# Substitutions in a minibinder against a Flavobacteriaceae sigma factor

The target is RNA polymerase sigma-70 factor (ECF subfamily) from Flavobacteriaceae, possibly a single domain of it.

Target sequence: MEDLQLVPAIRKGDNSAFKMLFNNNYKKLIGYVRTFTNNQEEAADVVQEAFLSLWENRSLLDTERSPKNYLYKIAYNCYMDRYSKRKKEECFFKELKKEALEEHIFNDPQLLERRLERLTVIINNLPPRCKEILKLNKIQGYTQKTIAEDLDISVKTVEAHIRKAYKKIREGFKDDDLFLMVIIKILKL

Starting binder sequence: MKISVDEMEIIFRKLGKKLKKNGDEFFEFFFRHIYRLFKKYIETGDKELLREARRRLAAFIEMFLP

Predicted complex (target, then binder):
């Protein structure tokens, strides 16, 4: 059955129609994503996210357009978003490490790497909205106003989440004042 | 309501048994990747991996196990 013919049933939550769309496309979509990344696990992740996103937004599918093109667009945008976010996070941690080494207090590379790993875990364990807002503002570089508009919340709410994130980071490094000061400098807290 | 870690372990065990019996590429593709995220959470304690695995498992159940 052609992909376009499946759309009405998929919009209504028909699992069999969605499974048919998957079977028609998933190997080709994996091949497409593999042109961007040599990491097989990342390719599988991007493809799975593309199908899940289509399913979650199935009520918005256009019955006059092939879902195939939409699926490829989702996969491409998903990969590009991950790539961009990864590069900005890499730059952030690279600058943090550079600043710590320039302070001349941090002479043990293994200890510095453990501090960086600890910070990563603390950030990833923040409440979901706090983590999202912190990363958008301090790592990805979006303004608080833009974040507030994108998330449909007030700027004051954005500020409150950033303060909560800072409190959690400070608590996580209360035994390491010097590294905390480097973190505060880089995050401009 | 979110699925607890203990419930996820039970669900993954049951789904793993079904995968071995059925050989369905659709089921295998989604199950293997979600389970990999969960195993990485168990190994690292990274709650972002848990949150993502939980979201995808919930969607997988909705899609395949009505």
């Amino acid at each position: 059955m052609e992909d376009l013919q499946l759309v009405p049933a998929i919009r209504k939550g028909d699992n069999s129609a969605f499974k048919m769309l998957f079977n028609n496309n998933y190997k080709k979509l994996i091949g497409y994503v593999r042109t961007f990344t040599n990491n097989q696990e990342e390719a599988a992740d991007v493809v799975q996210e593309a199908f899940l996103s289509l399913w979650e937004n199935r009520s918005l599918l256009d019955t006059e357009r092939s879902p195939k093109n939409y699926l490829y667009k989702i996969a491409y945008n998903c990969y590009m978003d991950r790539y961009s976010k990864r590069k900005k996070e890499e730059c952030f941690f690279k600058e943090l490490k550079k600043e710590a080494l320039e302070e001349h207090i941090f002479n043990d590379p293994q200890l510095l790497e453990r501090r960086l790993e600890r910070l990563t875990v603390i950030i990833n364990n923040l409440p979901p909205r706090c983590k999202e807002i912190l990363k958008l503002n301090k790592i990805q570089g979006y303004t608080q106003k833009t974040i507030a508009e994108d998330l449909d919340i007030s700027v004051k709410t954005v500020e409150a989440h950033i303060r909560k994130a800072y409190k959690k980071i400070r608590e996580g490094f209360k035994d390491d004042d010097l590294f905390l000061m480097v973190i505060i400098k880089i995050l401009k807290l | 309501m979110k699925i607890s870690v203990d419930e996820m372990e039970i669900i993954f065990r049951k789904l793993g048994k079904k995968l071995k019996k059925n050989g369905d590429e659709f089921f295998e593709f989604f199950f293997r990747h979600i389970y990999r995220l969960f195993k990485k959470y168990i190994e690292t304690g990274d709650k972002e991996l848990l949150r993502e695995a939980r979201r995808r498992l919930a969607a997988f159940i909705e899609m395949f196990l009505p």

All structures and binding effects described here are computed predictions rather than measurements.

## Binder helices 2 and 3 around target Q48 and L52

The starting binder, the initial template, receives D46L and R56N. Its loop residue D46 hydrogen-bonds to target N124, while R56 on helix 3 forms salt bridges with target D45 and E49 and contacts Q48 and L52. The variant is predicted to be a compromised binder. L46 makes no lasting contact, and N56 keeps Q48 and L52 but loses the salt bridges. Either loss could contribute.

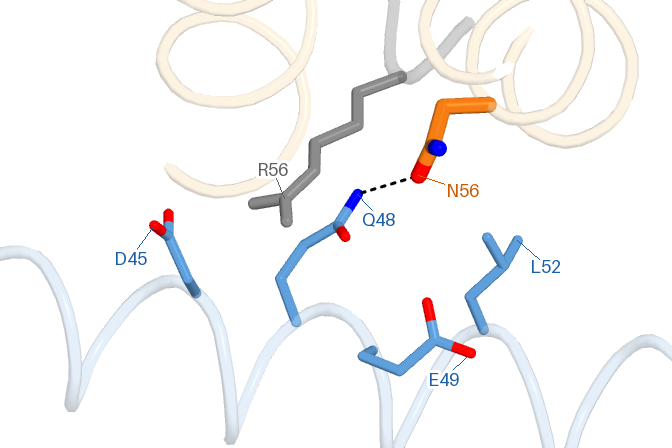
R56N beside target D45, Q48, E49 and L52, with the old side chain gray, the new one orange and target residues blue. Only one of the repeated predictions is pictured each time, with dashes for its possible hydrogen bonds; the text follows the consensus of the predictions, so the two can differ.

The next design combines E25S and E52D. Binder E25 on helix 2 hydrogen-bonds to target Y26, and E52 on helix 3 lies near the similarly charged target E49. The expectation is that binding stays about the same. S25 only grazes the target, suggesting that the hydrogen bond is dispensable, and D52 still faces an acid, now D45.

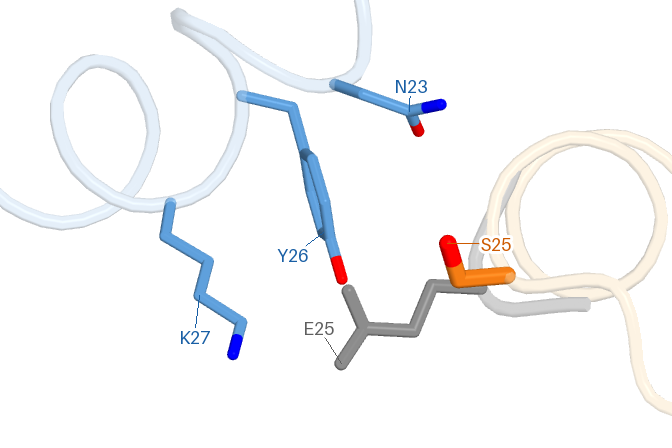
E25S with target N23, Y26 and K27.

F30M and H33Q alter helix 2, where F30 rests against target F22, Q48, F51 and L52, and H33 hydrogen-bonds to target D45. The pair leaves predicted binding essentially unmoved. M30 retains Q48 and L52, and Q33 lies against A44 and Q48, so neither ring appears essential.

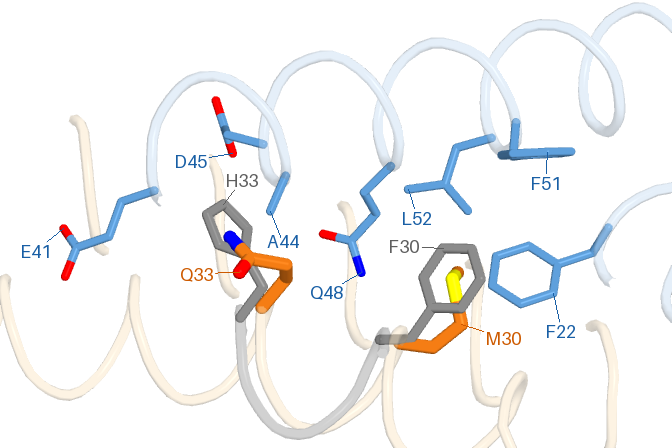
F30M and H33Q with target F22, A44, D45, Q48, F51 and L52.

E48V, R56Y and M63W replace a salt bridge to target K131, the arginine bridging D45 and E49, and a methionine touching F18, L52 and W55. The variant is modelled as equivalent to the template. V48 contacts K131, W63 keeps the methionine's hydrophobic partners, and Y56 lies along Q48 and L52 while hydrogen-bonding to E49. These contacts, and a new bridge from binder R36 to target D45, may offset the losses.

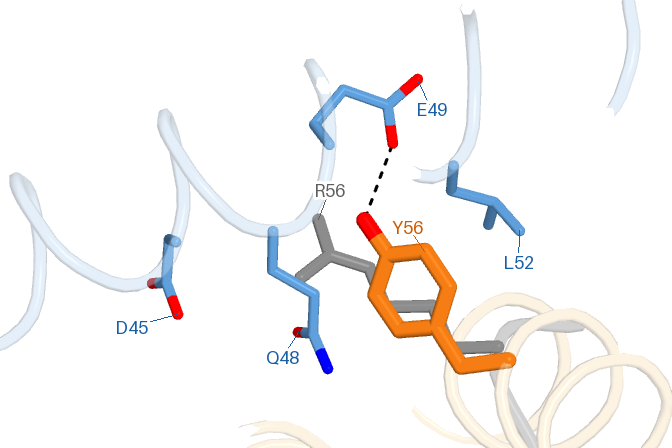
R56Y with target D45, Q48, E49 and L52.

A59I changes a helix 3 alanine that scarcely reaches target L52 and E56. The prediction is that it strengthens binding, and it becomes the template. I59 sits against both residues, probably filling space that the methyl group left empty.

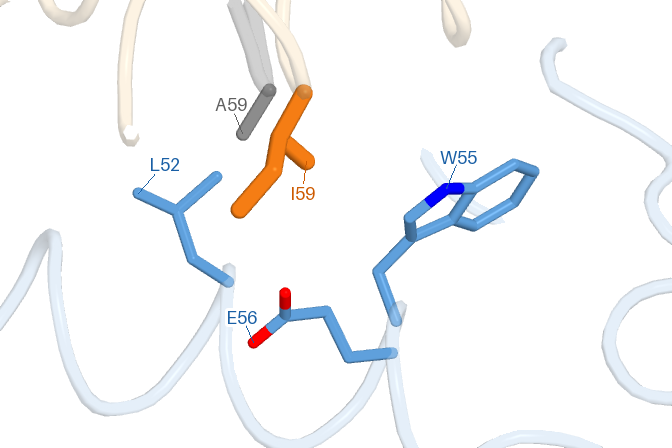
A59I with target L52, W55 and E56.

E25D, F30E and R51N are then combined. Binder E25 contacts target Y26 and K27, F30 occupies the hydrophobic patch around target F22, and R51 has no persistent partner. Predicted binding is severely impaired, and the binder cannot be placed reliably. A carboxylate in that nonpolar patch is a plausible cause, although it is not tested alone.

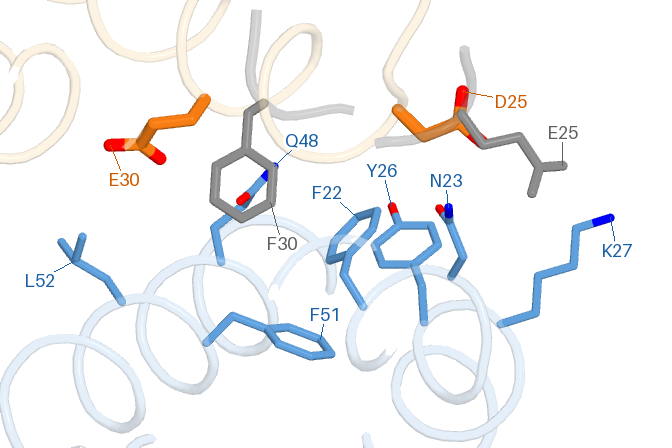
F30E and E25D with target F22, Y26, K27, Q48, F51 and L52.

H33L replaces the histidine that touches target A44 and Q48 and hydrogen-bonds to D45. The variant is predicted to bind much like the template. Leucine keeps A44 and Q48, as glutamine did, suggesting that covering this surface matters more than the hydrogen bond.

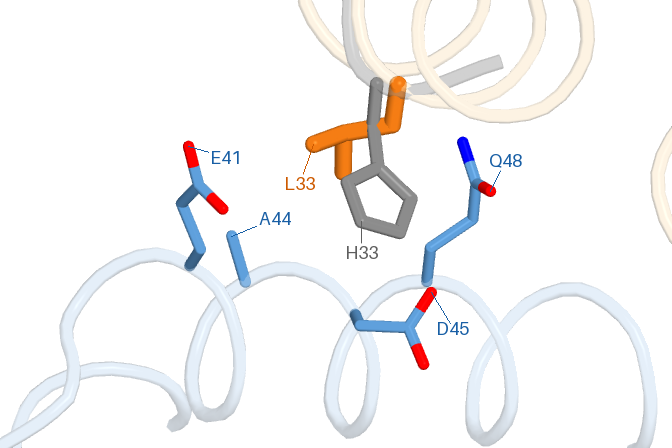
H33L with target E41, A44, D45 and Q48.

R56Q alone changes the arginine paired with target D45 and E49. Binding is expected to weaken sharply. Q56 still contacts Q48 and L52 but engages neither acid, and binder I59 loses L52. The position seems to need reach to the acids, which arginine and tyrosine both provide.

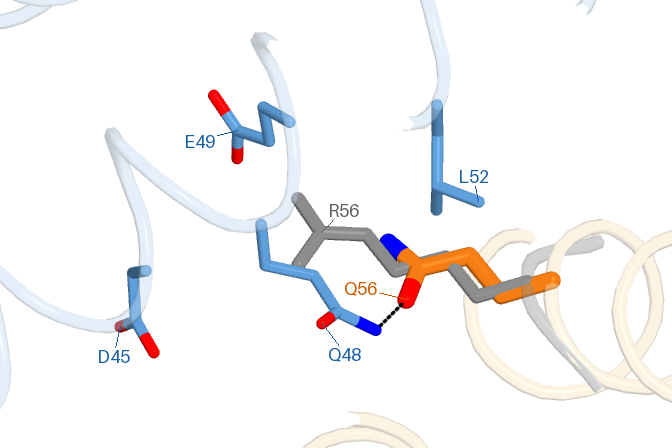
R56Q with target D45, Q48, E49 and L52.

## The aromatic face and the acidic strip

F29M is paired with D46K. Binder F29 touches target F22, A44, V47 and Q48, whereas D46 has no stable partner in this template. Together they impair modelled binding. M29 reaches only F22, K46 finds no partner, and binder E25 loses Y26 and K27. The thinner contact along helix 2 may contribute, but the substitutions cannot be separated.

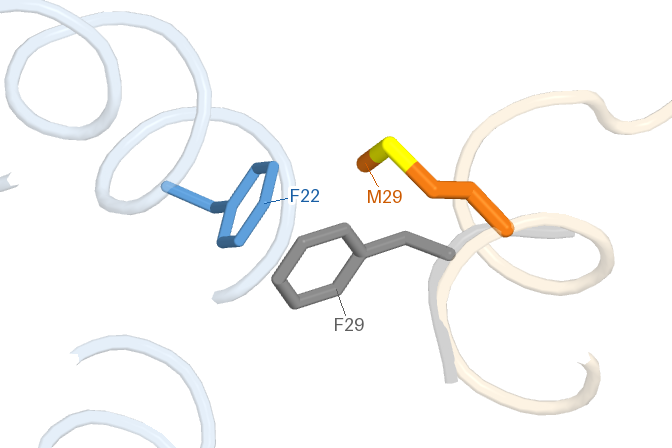
F29M beside target F22, with the old binder laid onto the new pose.

D24E and F64Y change a loop aspartate bridging to target K19 and a phenylalanine that brushes target N15. The variant is a poorer binder in the prediction. E24 loses the bridge despite keeping its charge, binder E25 loses its contacts, and Y64 remains marginal. The shorter acid may fit this loop better.

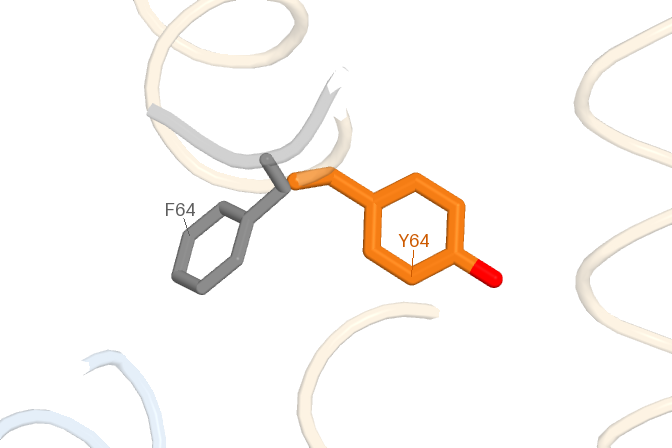
F64Y, with the old binder laid onto the new pose and no target residue close enough to draw.

F29Q, E52R and P66A alter the phenylalanine against target F22, A44, V47 and Q48, the glutamate near target E49, and the unengaged terminal proline. Binding is expected to strengthen, and all three enter the template. R52 bridges to target D45, though near the positive R82, and A66 touches W55. Q29 makes only glancing contact. Placing a base opposite the acids and extending onto W55 may outweigh the lost ring, but no substitution is isolated.

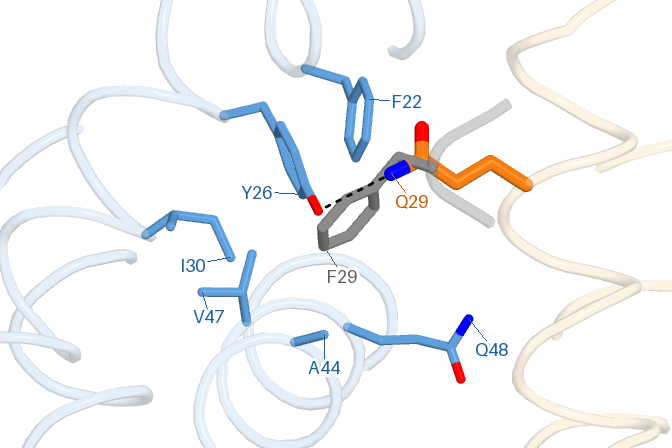
F29Q with target F22, Y26, I30, A44, V47 and Q48.

The next design carries F26A, L37Q and R55Y. Binder F26 lies against target F18, K19 and F22, L37 skims D45, and R55 bridges to E49 and E56. The combination greatly impairs predicted binding. A26 touches only F22 and Y26, Y55 trades the salt bridges for a hydrogen bond to E56, and Q37 hydrogen-bonds to D45. The lost ring and lost charge are both likely contributors.

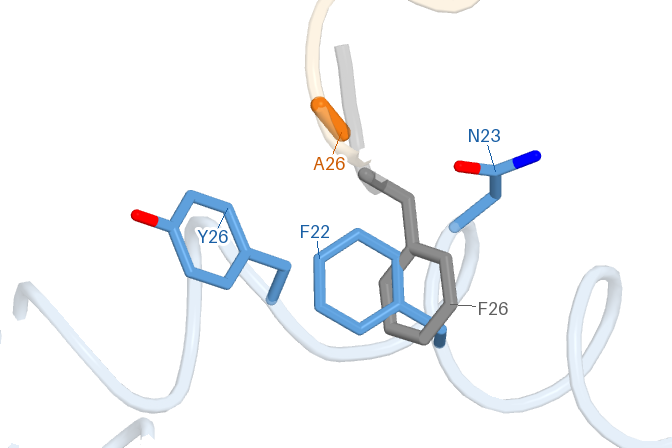
F26A with target F22, N23 and Y26, the old binder laid onto the new pose.

D24L, F27Y and R55E replace the partner of target K19, a phenylalanine at the fringe near N15, and the arginine spanning E49 and E56. The variant is predicted to be badly compromised, with no trustworthy bound arrangement. Repulsion between binder E55 and the target's acids is a reasonable explanation, perhaps compounded by losing the charge at 24.

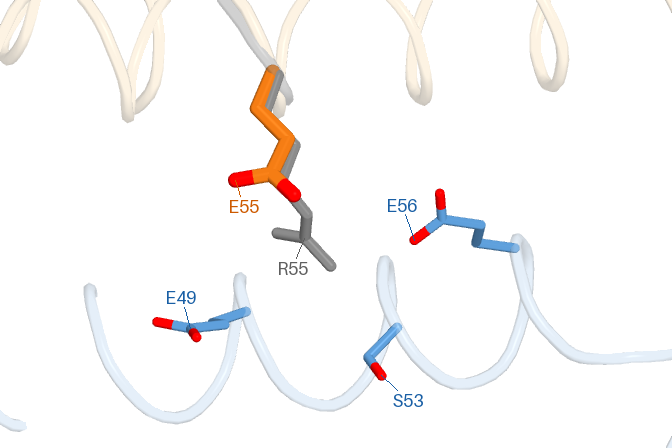
R55E with target E49, S53 and E56.

## Helix 2 and its neighbours on helix 3

E25P is combined with F30M. Binder E25 now has no consistent contact, while F30 touches target F22, Q48, F51 and L52. The prediction is stronger binding, and both join the template. M30 reaches F18 as well as F22 and L52, while P25 stays clear of the target. Flexible methionine may fit the patch well, and proline may steady the start of helix 2. Since F30M was neutral alongside H33Q, it cannot take sole credit.

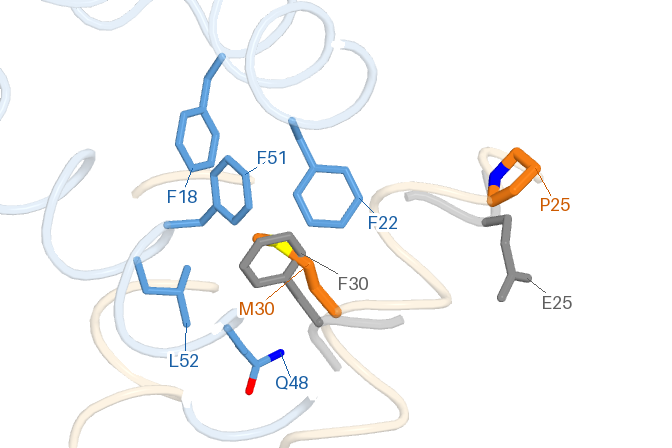
F30M and E25P with target F18, F22, Q48, F51 and L52.

F26Y and H33S change the ring against target F18, K19 and F22 and the histidine over A44, D45 and Q48. Modelled binding falls steeply. Y26 of the binder exchanges F18 for N23, and S33 hardly reaches Q48. The hydroxyl may displace the ring, and serine may be too small where glutamine and leucine sufficed.

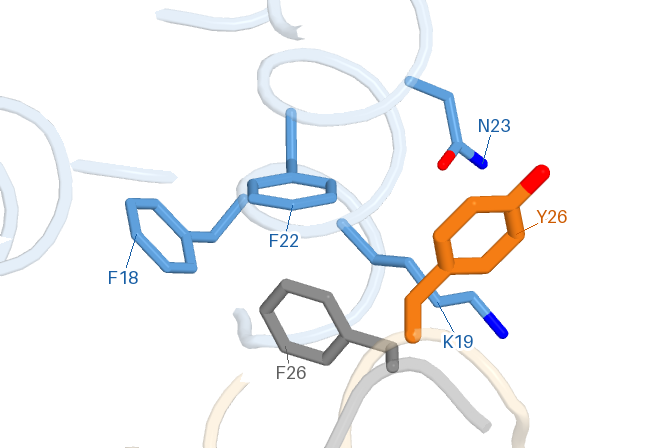
F26Y with target F18, K19, F22 and N23.

R36G removes a helix 2 side chain that initially bridged to target E41 but now has no regular partner. The variant is predicted to match the template, which is retained. G36 makes no contact either, consistent with a position outside the present interface.

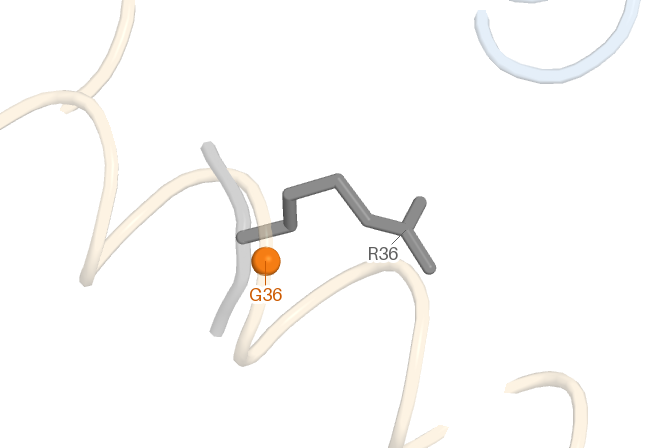
R36G, with no target residue close enough to draw.

R36G is next combined with R56Q and M63I. Binder R36 is unengaged, R56 bridges to target D45 and E49, and M63 touches N15, F18 and W55. Binding is expected to weaken. Q56 now hydrogen-bonds to both acids, and I63 keeps F18 and W55 but has less contact with N15. As R36G alone was neutral, losing the arginine's charge is the likeliest cause, though M63I may contribute.

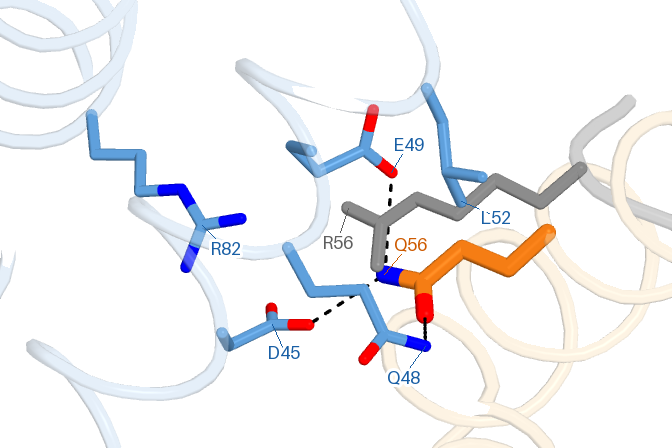
R56Q with target D45, Q48, E49, L52 and R82.

## What the target wants from a binder

The best design carries E25P, F29Q, F30M, E52R, A59I and P66A. It is predicted to bind far better than the starting binder, with a confidently modelled interface.

Final binder sequence: MKISVDEMEIIFRKLGKKLKKNGDPFFEQMFRHIYRLFKKYIETGDKELLRRARRRLAIFIEMFLA

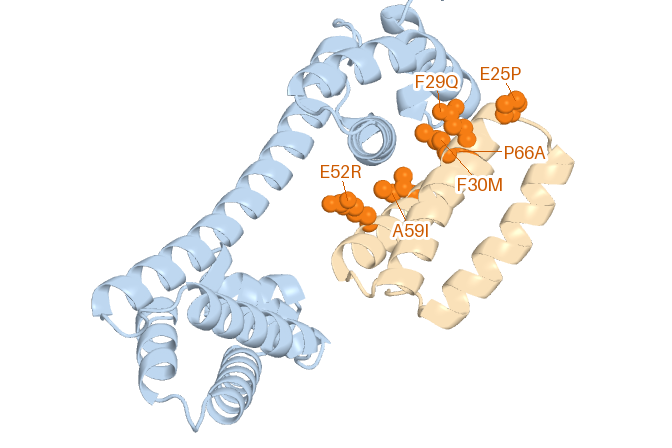
The final complex, with the target pale blue, the binder pale orange and side chains that differ from the start shown as orange spheres.

The predictions favor nonpolar side chains against target F18, F22, L52 and W55: phenylalanine at binder position 26, methionine or phenylalanine at 30, isoleucine at 59 and a large hydrophobic residue at 63. Against the acidic strip of target D45, E49 and E56, they favor arginines at binder positions 52, 55 and 56. Binder D24 pairs with target K19, and position 33 accepts histidine, glutamine or leucine over target A44 and Q48. Positions 25 and 36 need no target contact.

The predictions argue against glutamine or asparagine at 56, acids at 30 or 55, serine at 33, and replacing D24, F26 or R55. Only the preferences for I59 and for R56 over glutamine are isolated by single substitutions; the other gains and losses are inferred from combinations.